Scientist: The surface this antibody Fv covers on its target, a DUF551 domain-containing protein, is mostly loops and strands, with acidic side chains beside hydrophobic patches.

The target is: MQILINALDKIKKEISPASSLYDRGWNDALEKAKECFTSYNPVIEWIPTELMLPPEPDEDVDIEELPQYTVTIKGAEWPTSLRYIGNGEWADVGVGREIKYTVSAWMPMPEAYKEN

The starting binder is: VH: EVQLEESGPELVKPGASVKISCKASGYIYPPSVANWLRQKPGQGLEWIGWVFNDQKGYNEKFKDKATLTADTSSSIVYMHLSSLTSDDNAVYFCTRNDRPVSLAYWGEGTLLTVSS VL: DILMTQTPLSLPVSLGDQASISCRSSQSLLARHKLNALEWYLQKPGQSPTLLIYKASNRFSGVPDRFSGSGSGTDFTLKISRVEAEDLGVYYCFQFLQSPYTFGAGTKLEVK

Colleague: Numbering runs sequentially along each chain. Every structure and outcome here reflects a computed view of the interface, not a laboratory measurement.

Scientist: Would heavy-chain R99→Q with light-chain L35→W hurt binding?

Colleague: No, the pair should help, and it carries forward. Heavy-chain Q99 keeps a hydrogen bond to target S81's backbone but gives up arginine's salt bridge to target D92. Light-chain W35 reaches target V93 as well as I63. That wider hydrophobic contact may be the benefit, though neither replacement is tested alone.

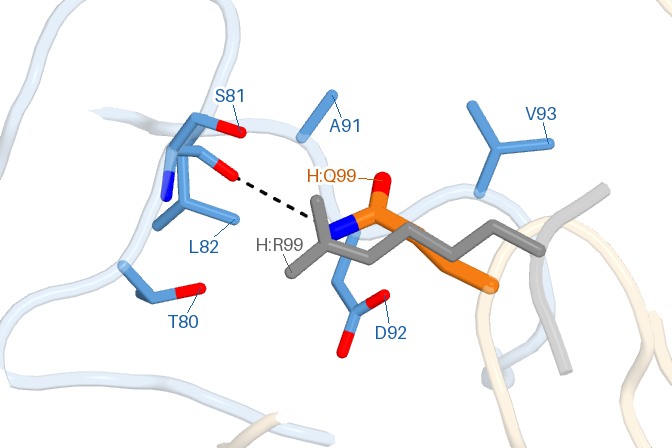
Heavy-chain R99→Q near target T80, S81 and D92, with the old side chain gray, the new one orange and target residues blue. Dashes in these pictures mark polar contacts in a single prediction; the description keeps to bonds found in a majority of the models.

Scientist: Suppose I introduce heavy-chain P100→V and light-chain F96→Y. What happens to binding?

Colleague: It is predicted to fall sharply. Heavy-chain V100 still meets target V93, but light-chain Y96 only grazes the loop where phenylalanine rests on target G94 and V95. The added hydroxyl may fit poorly there.

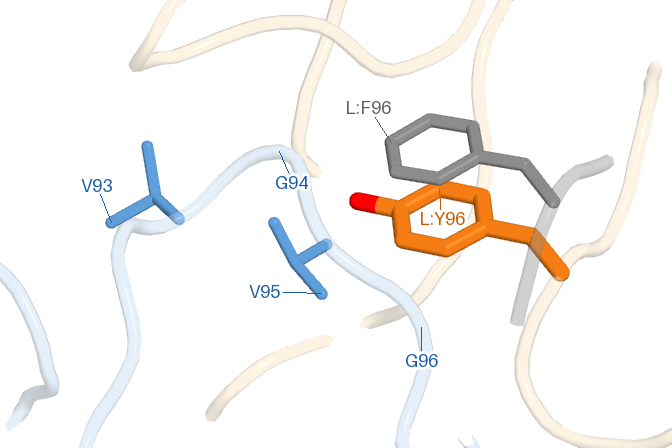
Light-chain F96→Y beside target V93 through G96.

Scientist: Rate heavy-chain Y29→P with light-chain W35→L: helps, hurts or neutral?

Colleague: Hurts, by prediction. Heavy-chain P29 loses tyrosine's contact with target T80, and light-chain L35 keeps target I63 but no longer reaches V93. Both smaller side chains cover less surface, so either could be responsible.

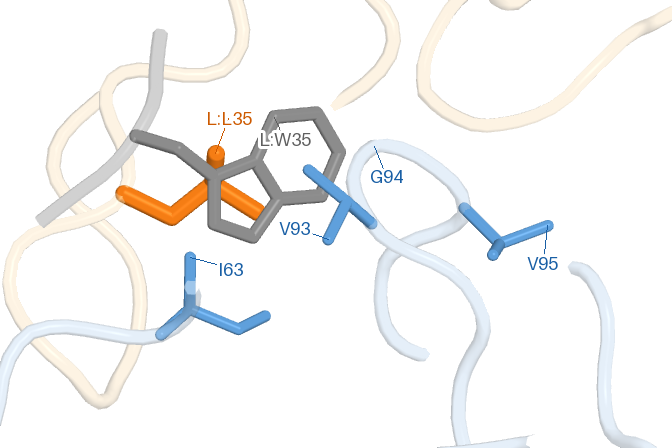
Light-chain W35→L near target I63 and V93.

Scientist: True or false: with light-chain F96→G and S99→F, binding falls below the best design so far.

Colleague: True, it is expected to be far weaker. Light-chain F99 gains contact with target E98 and I99, but glycine leaves no ring to cover target G94 and V95. Heavy-chain W50 also loses its hydrogen bond to target E98. The new contact apparently cannot offset these losses.

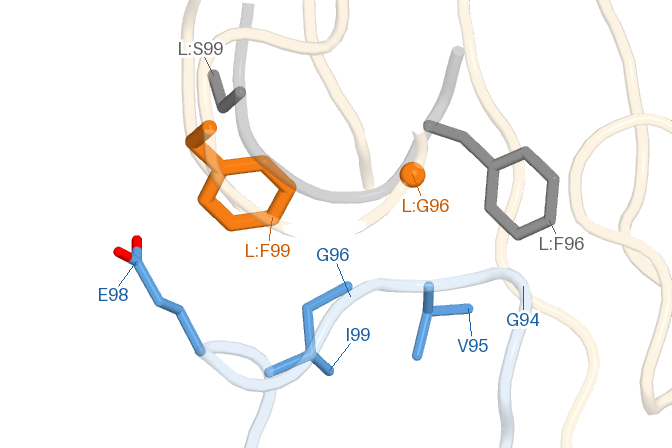
Light-chain F96→G and S99→F with target G94, V95, E98 and I99.

Scientist: Is binding preserved with light-chain H33→R and L97→F?

Colleague: No, predicted binding is reduced. Light-chain R33 stays among target P57, E59, I63 and L66, but loses histidine's packing against target I85 and trades a backbone bond at target V61 for others. Light-chain F97 touches target R97, as leucine does. The compact histidine may suit its pocket better, though the contacts don't settle it.

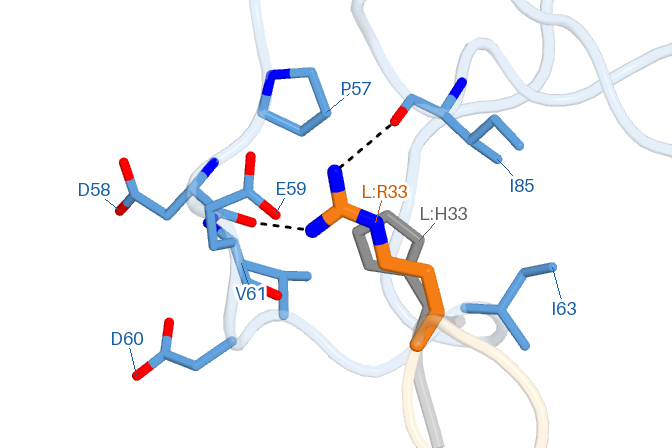
Light-chain H33→R among target P57, E59, V61, I63 and I85.

Scientist: Would light-chain R32→H and Y101→H hurt binding?

Colleague: Yes, they're predicted to hurt badly. In the best design so far, light-chain R32 forms salt bridges with target E59 and E89, and light-chain Y101 hydrogen-bonds to target E98. Shorter, mostly neutral histidines may not sustain those links, but this binder cannot be placed reliably, so its contacts are unknown.

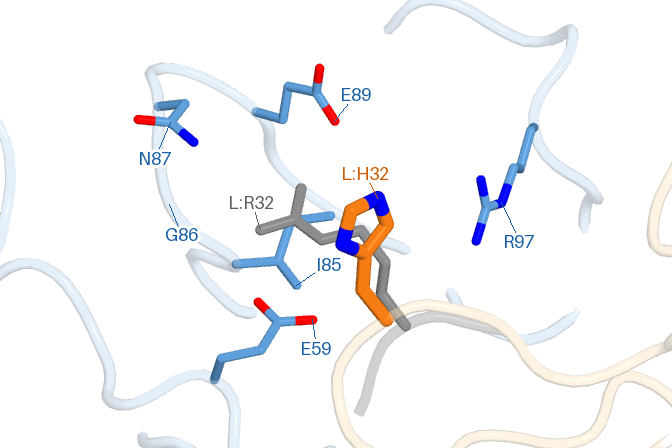
Light-chain R32→H with target E59, I85 and E89.

Scientist: What happens if I introduce heavy-chain P31→S and N53→F?

Colleague: Modelled binding increases, and both replacements are kept. Heavy-chain S31 gives up proline's contact with target I73 but hydrogen-bonds to target D92 and, through its backbone, target Y101. Heavy-chain F53 lies against target A76, whereas asparagine only skims that loop. Either the polar bonds or the ring could account for the gain.

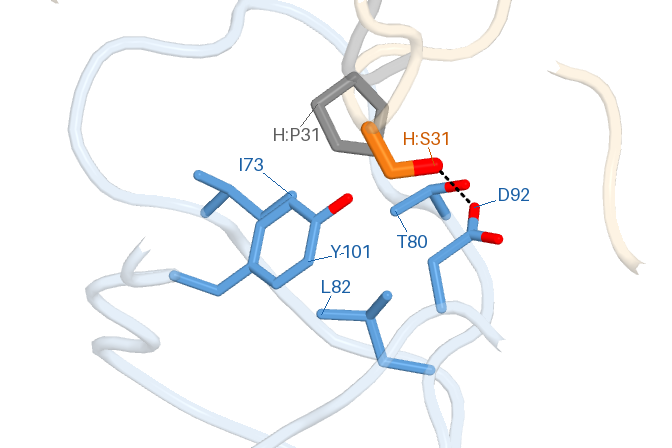
Heavy-chain P31→S near target I73, D92 and Y101.

Scientist: How do you rate heavy-chain G57→S with light-chain A31→D?

Colleague: The pair is predicted to hurt. Heavy-chain S57 hardly reaches target E98. Light-chain D31 turns a faint contact with target R97 into a salt bridge, but neighboring light-chain R32 loses its bond to target I85's backbone. The new charge may unsettle this binder loop.

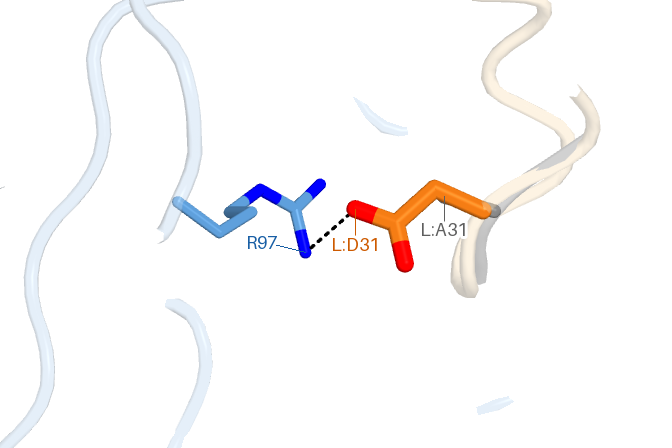
Light-chain A31→D beside target R97, with the old binder laid onto the new pose.

Scientist: True or false: light-chain A31→D with N58→R weakens binding.

Colleague: True, according to the prediction. Light-chain D31 again pairs with target R97, and light-chain R58 reaches target E64, which asparagine does not. However, light-chain R32 now sits near the like charge of target R97, and light-chain K34 loses its bond to target D60's backbone. Added salt bridges evidently guarantee nothing.

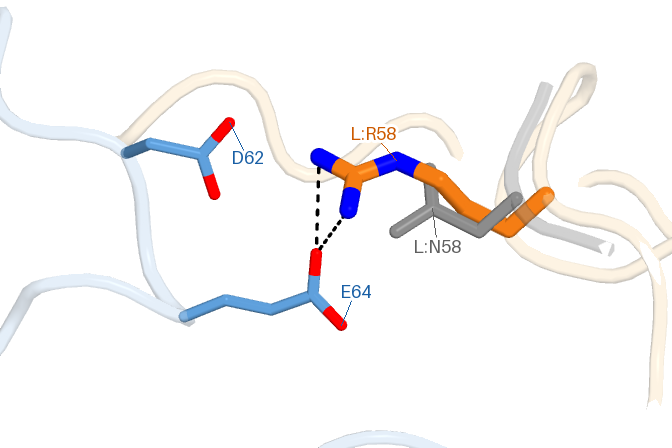
Light-chain N58→R near target D62 and E64.

Scientist: Is binding preserved when light-chain N58→R comes with light-chain A37→F?

Colleague: Preserved and improved, as modelled, so both carry forward. Light-chain R58 bridges to target D62 and E64, and light-chain F37 rests against target R97, where alanine makes no lasting contact. Since the arginine also appears in the previous design, its partner seems to matter: a ring near target R97 may suit better than an acid.

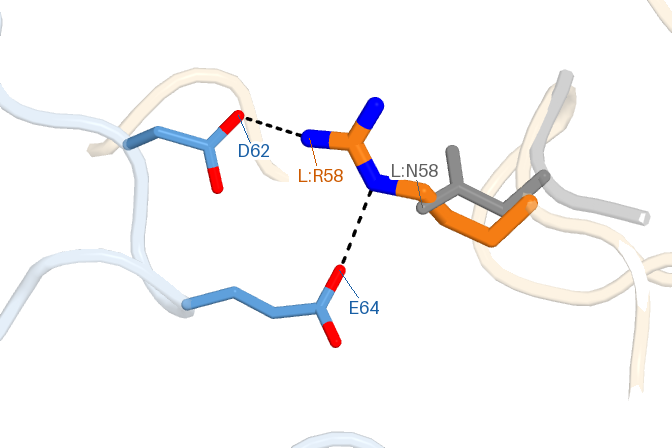
Light-chain N58→R alongside target D62 and E64.

Scientist: Would heavy-chain P100→E and V101→A hurt binding?

Colleague: No, little effect is predicted, and the best design so far stands. Heavy-chain E100 trades proline's contacts with target V93 and G94 for a salt bridge to target R83, while approaching the like charge of target E64. Those effects may cancel. Heavy-chain position 101 only brushes target G94 either way.

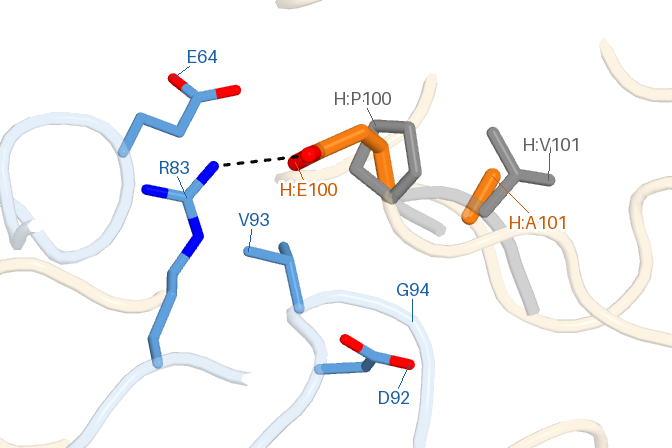
Heavy-chain P100→E and V101→A with target E64, R83, V93 and G94.

Scientist: Suppose I introduce heavy-chain P30→T and F52→V. What happens?

Colleague: Predicted binding stays put, and neither is kept. Heavy-chain T30 retains target A76 but loses W78 and T80, while heavy-chain V52 largely gives up the ring's contacts with target I99 and Y101. Gains elsewhere, including a bond from heavy-chain Y29 to target D92, may compensate.

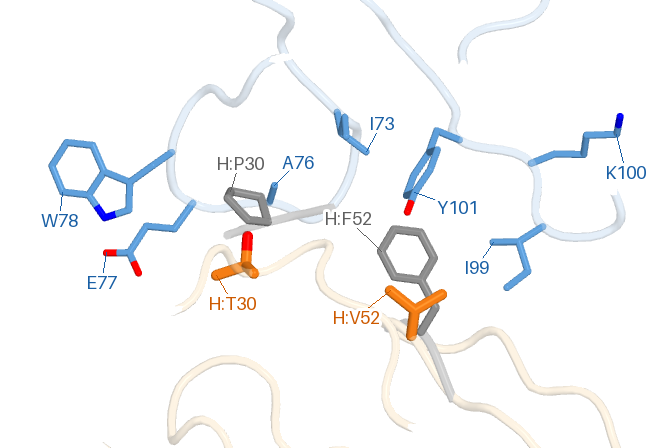
Heavy-chain P30→T and F52→V near target A76, W78, I99 and Y101.

Scientist: Rate heavy-chain F52→I with N97→D.

Colleague: It hurts greatly in the prediction. Heavy-chain N97 hydrogen-bonds to target D92 and touches V95, whereas aspartate puts a negative charge beside that target acid. Heavy-chain I52 loses packing too, but the previous design tolerates a similar loss, so repulsion is the likelier cause.

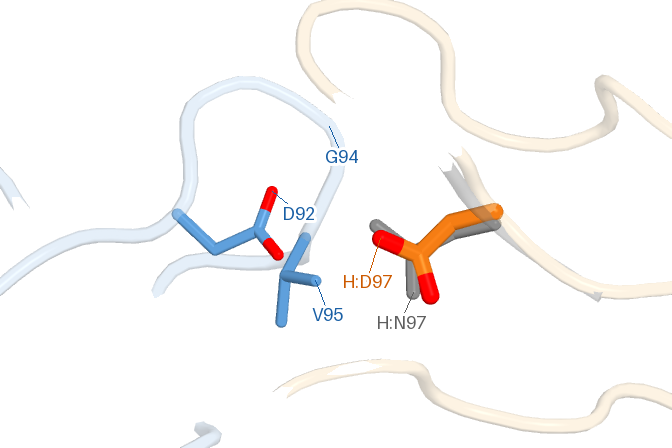
Heavy-chain N97→D beside target D92, G94 and V95.

Scientist: True or false: heavy-chain P30→M with V101→T weakens binding.

Colleague: False, it is expected to bind about as well, though it isn't adopted. Heavy-chain M30 lets go of target A76, W78 and T80, and heavy-chain T101, like valine, scarcely meets target G94. Proline's contacts here appear dispensable.

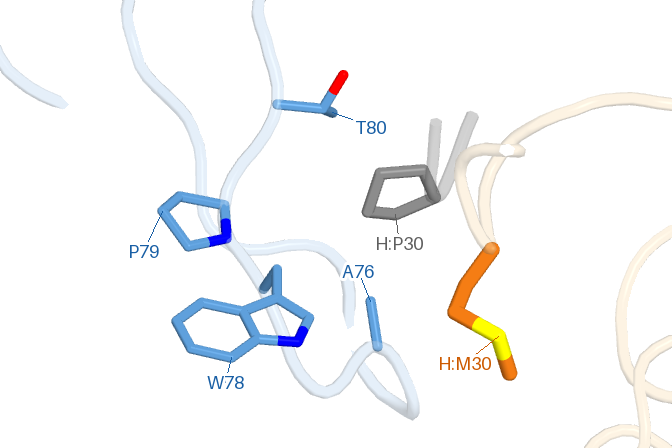
Heavy-chain P30→M near target A76, W78 and T80.

Scientist: Is binding preserved with heavy-chain P30→G and S102→R?

Colleague: No, computed binding drops. Heavy-chain G30 loses the same contacts as methionine. Heavy-chain R102 keeps serine's contact with target G94 and adds a bond to target V95's backbone, but heavy-chain S31 and W50 lose hydrogen bonds. Glycine's flexibility or arginine's bulk may shift the fit.

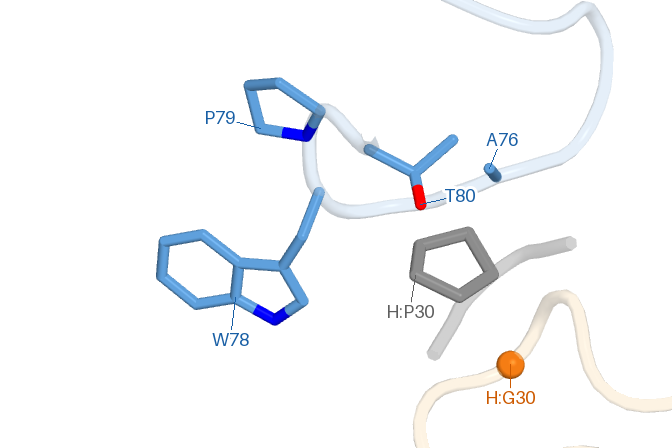
Heavy-chain P30→G near target A76, W78 and T80.

Scientist: Would heavy-chain W50→N with light-chain S99→N hurt binding?

Colleague: No, the prediction shows no real effect, and neither is kept. Heavy-chain N50 loses tryptophan's hydrogen bond to target E98 and most contact with target E98 and I99. Light-chain position 99 goes from marginal contact to none that persists. The contacts don't explain why this costs so little.

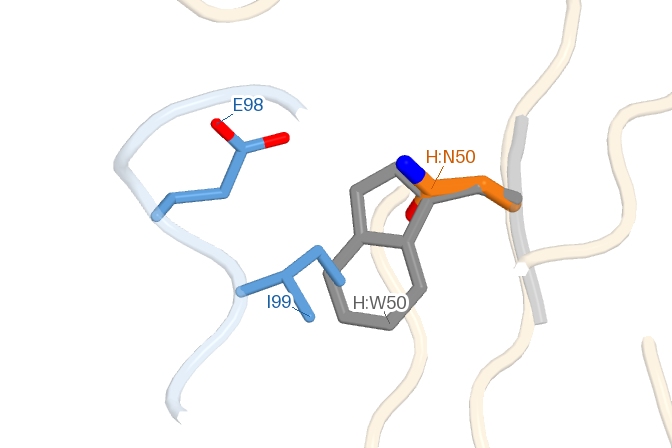
Heavy-chain W50→N beside target E98 and I99.

Scientist: Which design is best overall?

Colleague: The one carrying heavy-chain P31→S, N53→F and R99→Q with light-chain L35→W, A37→F and N58→R. Its interface is modelled with confidence, and it is predicted to bind far better than the start.

Its sequence is: VH: EVQLEESGPELVKPGASVKISCKASGYIYPSSVANWLRQKPGQGLEWIGWVFFDQKGYNEKFKDKATLTADTSSSIVYMHLSSLTSDDNAVYFCTRNDQPVSLAYWGEGTLLTVSS VL: DILMTQTPLSLPVSLGDQASISCRSSQSLLARHKWNFLEWYLQKPGQSPTLLIYKASRRFSGVPDRFSGSGSGTDFTLKISRVEAEDLGVYYCFQFLQSPYTFGAGTKLEVK

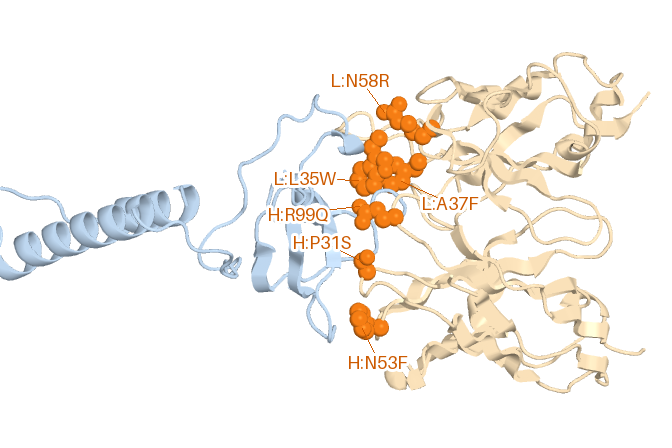
The final complex, with the target pale blue, the binder pale orange and side chains that differ from the start as orange spheres.

Scientist: So what does this target want from a binder?

Colleague: The predictions favor aromatic rings on its exposed patches: light-chain W35 on target I63 and V93, light-chain F96 on target G94 and V95, light-chain F37 on target R97, and heavy-chain F53 on target A76. They favor positive side chains along the acidic stretch, with light-chain R32 near target E59 and E89, and light-chain K55 and R58 facing target D62 and E64. Light-chain H33 seems to suit the pocket nearby, while neutral polar residues at heavy-chain 31, 97 and 99 suit the surroundings of target D92.

Heavy-chain positions 30, 50 and 101 look more forgiving. The predictions argue against an acid at heavy-chain 97 or light-chain 31, against replacing light-chain F96, and against histidines at light-chain 32 and 101 together. Because the replacements all come in pairs, each single-position preference remains an inference.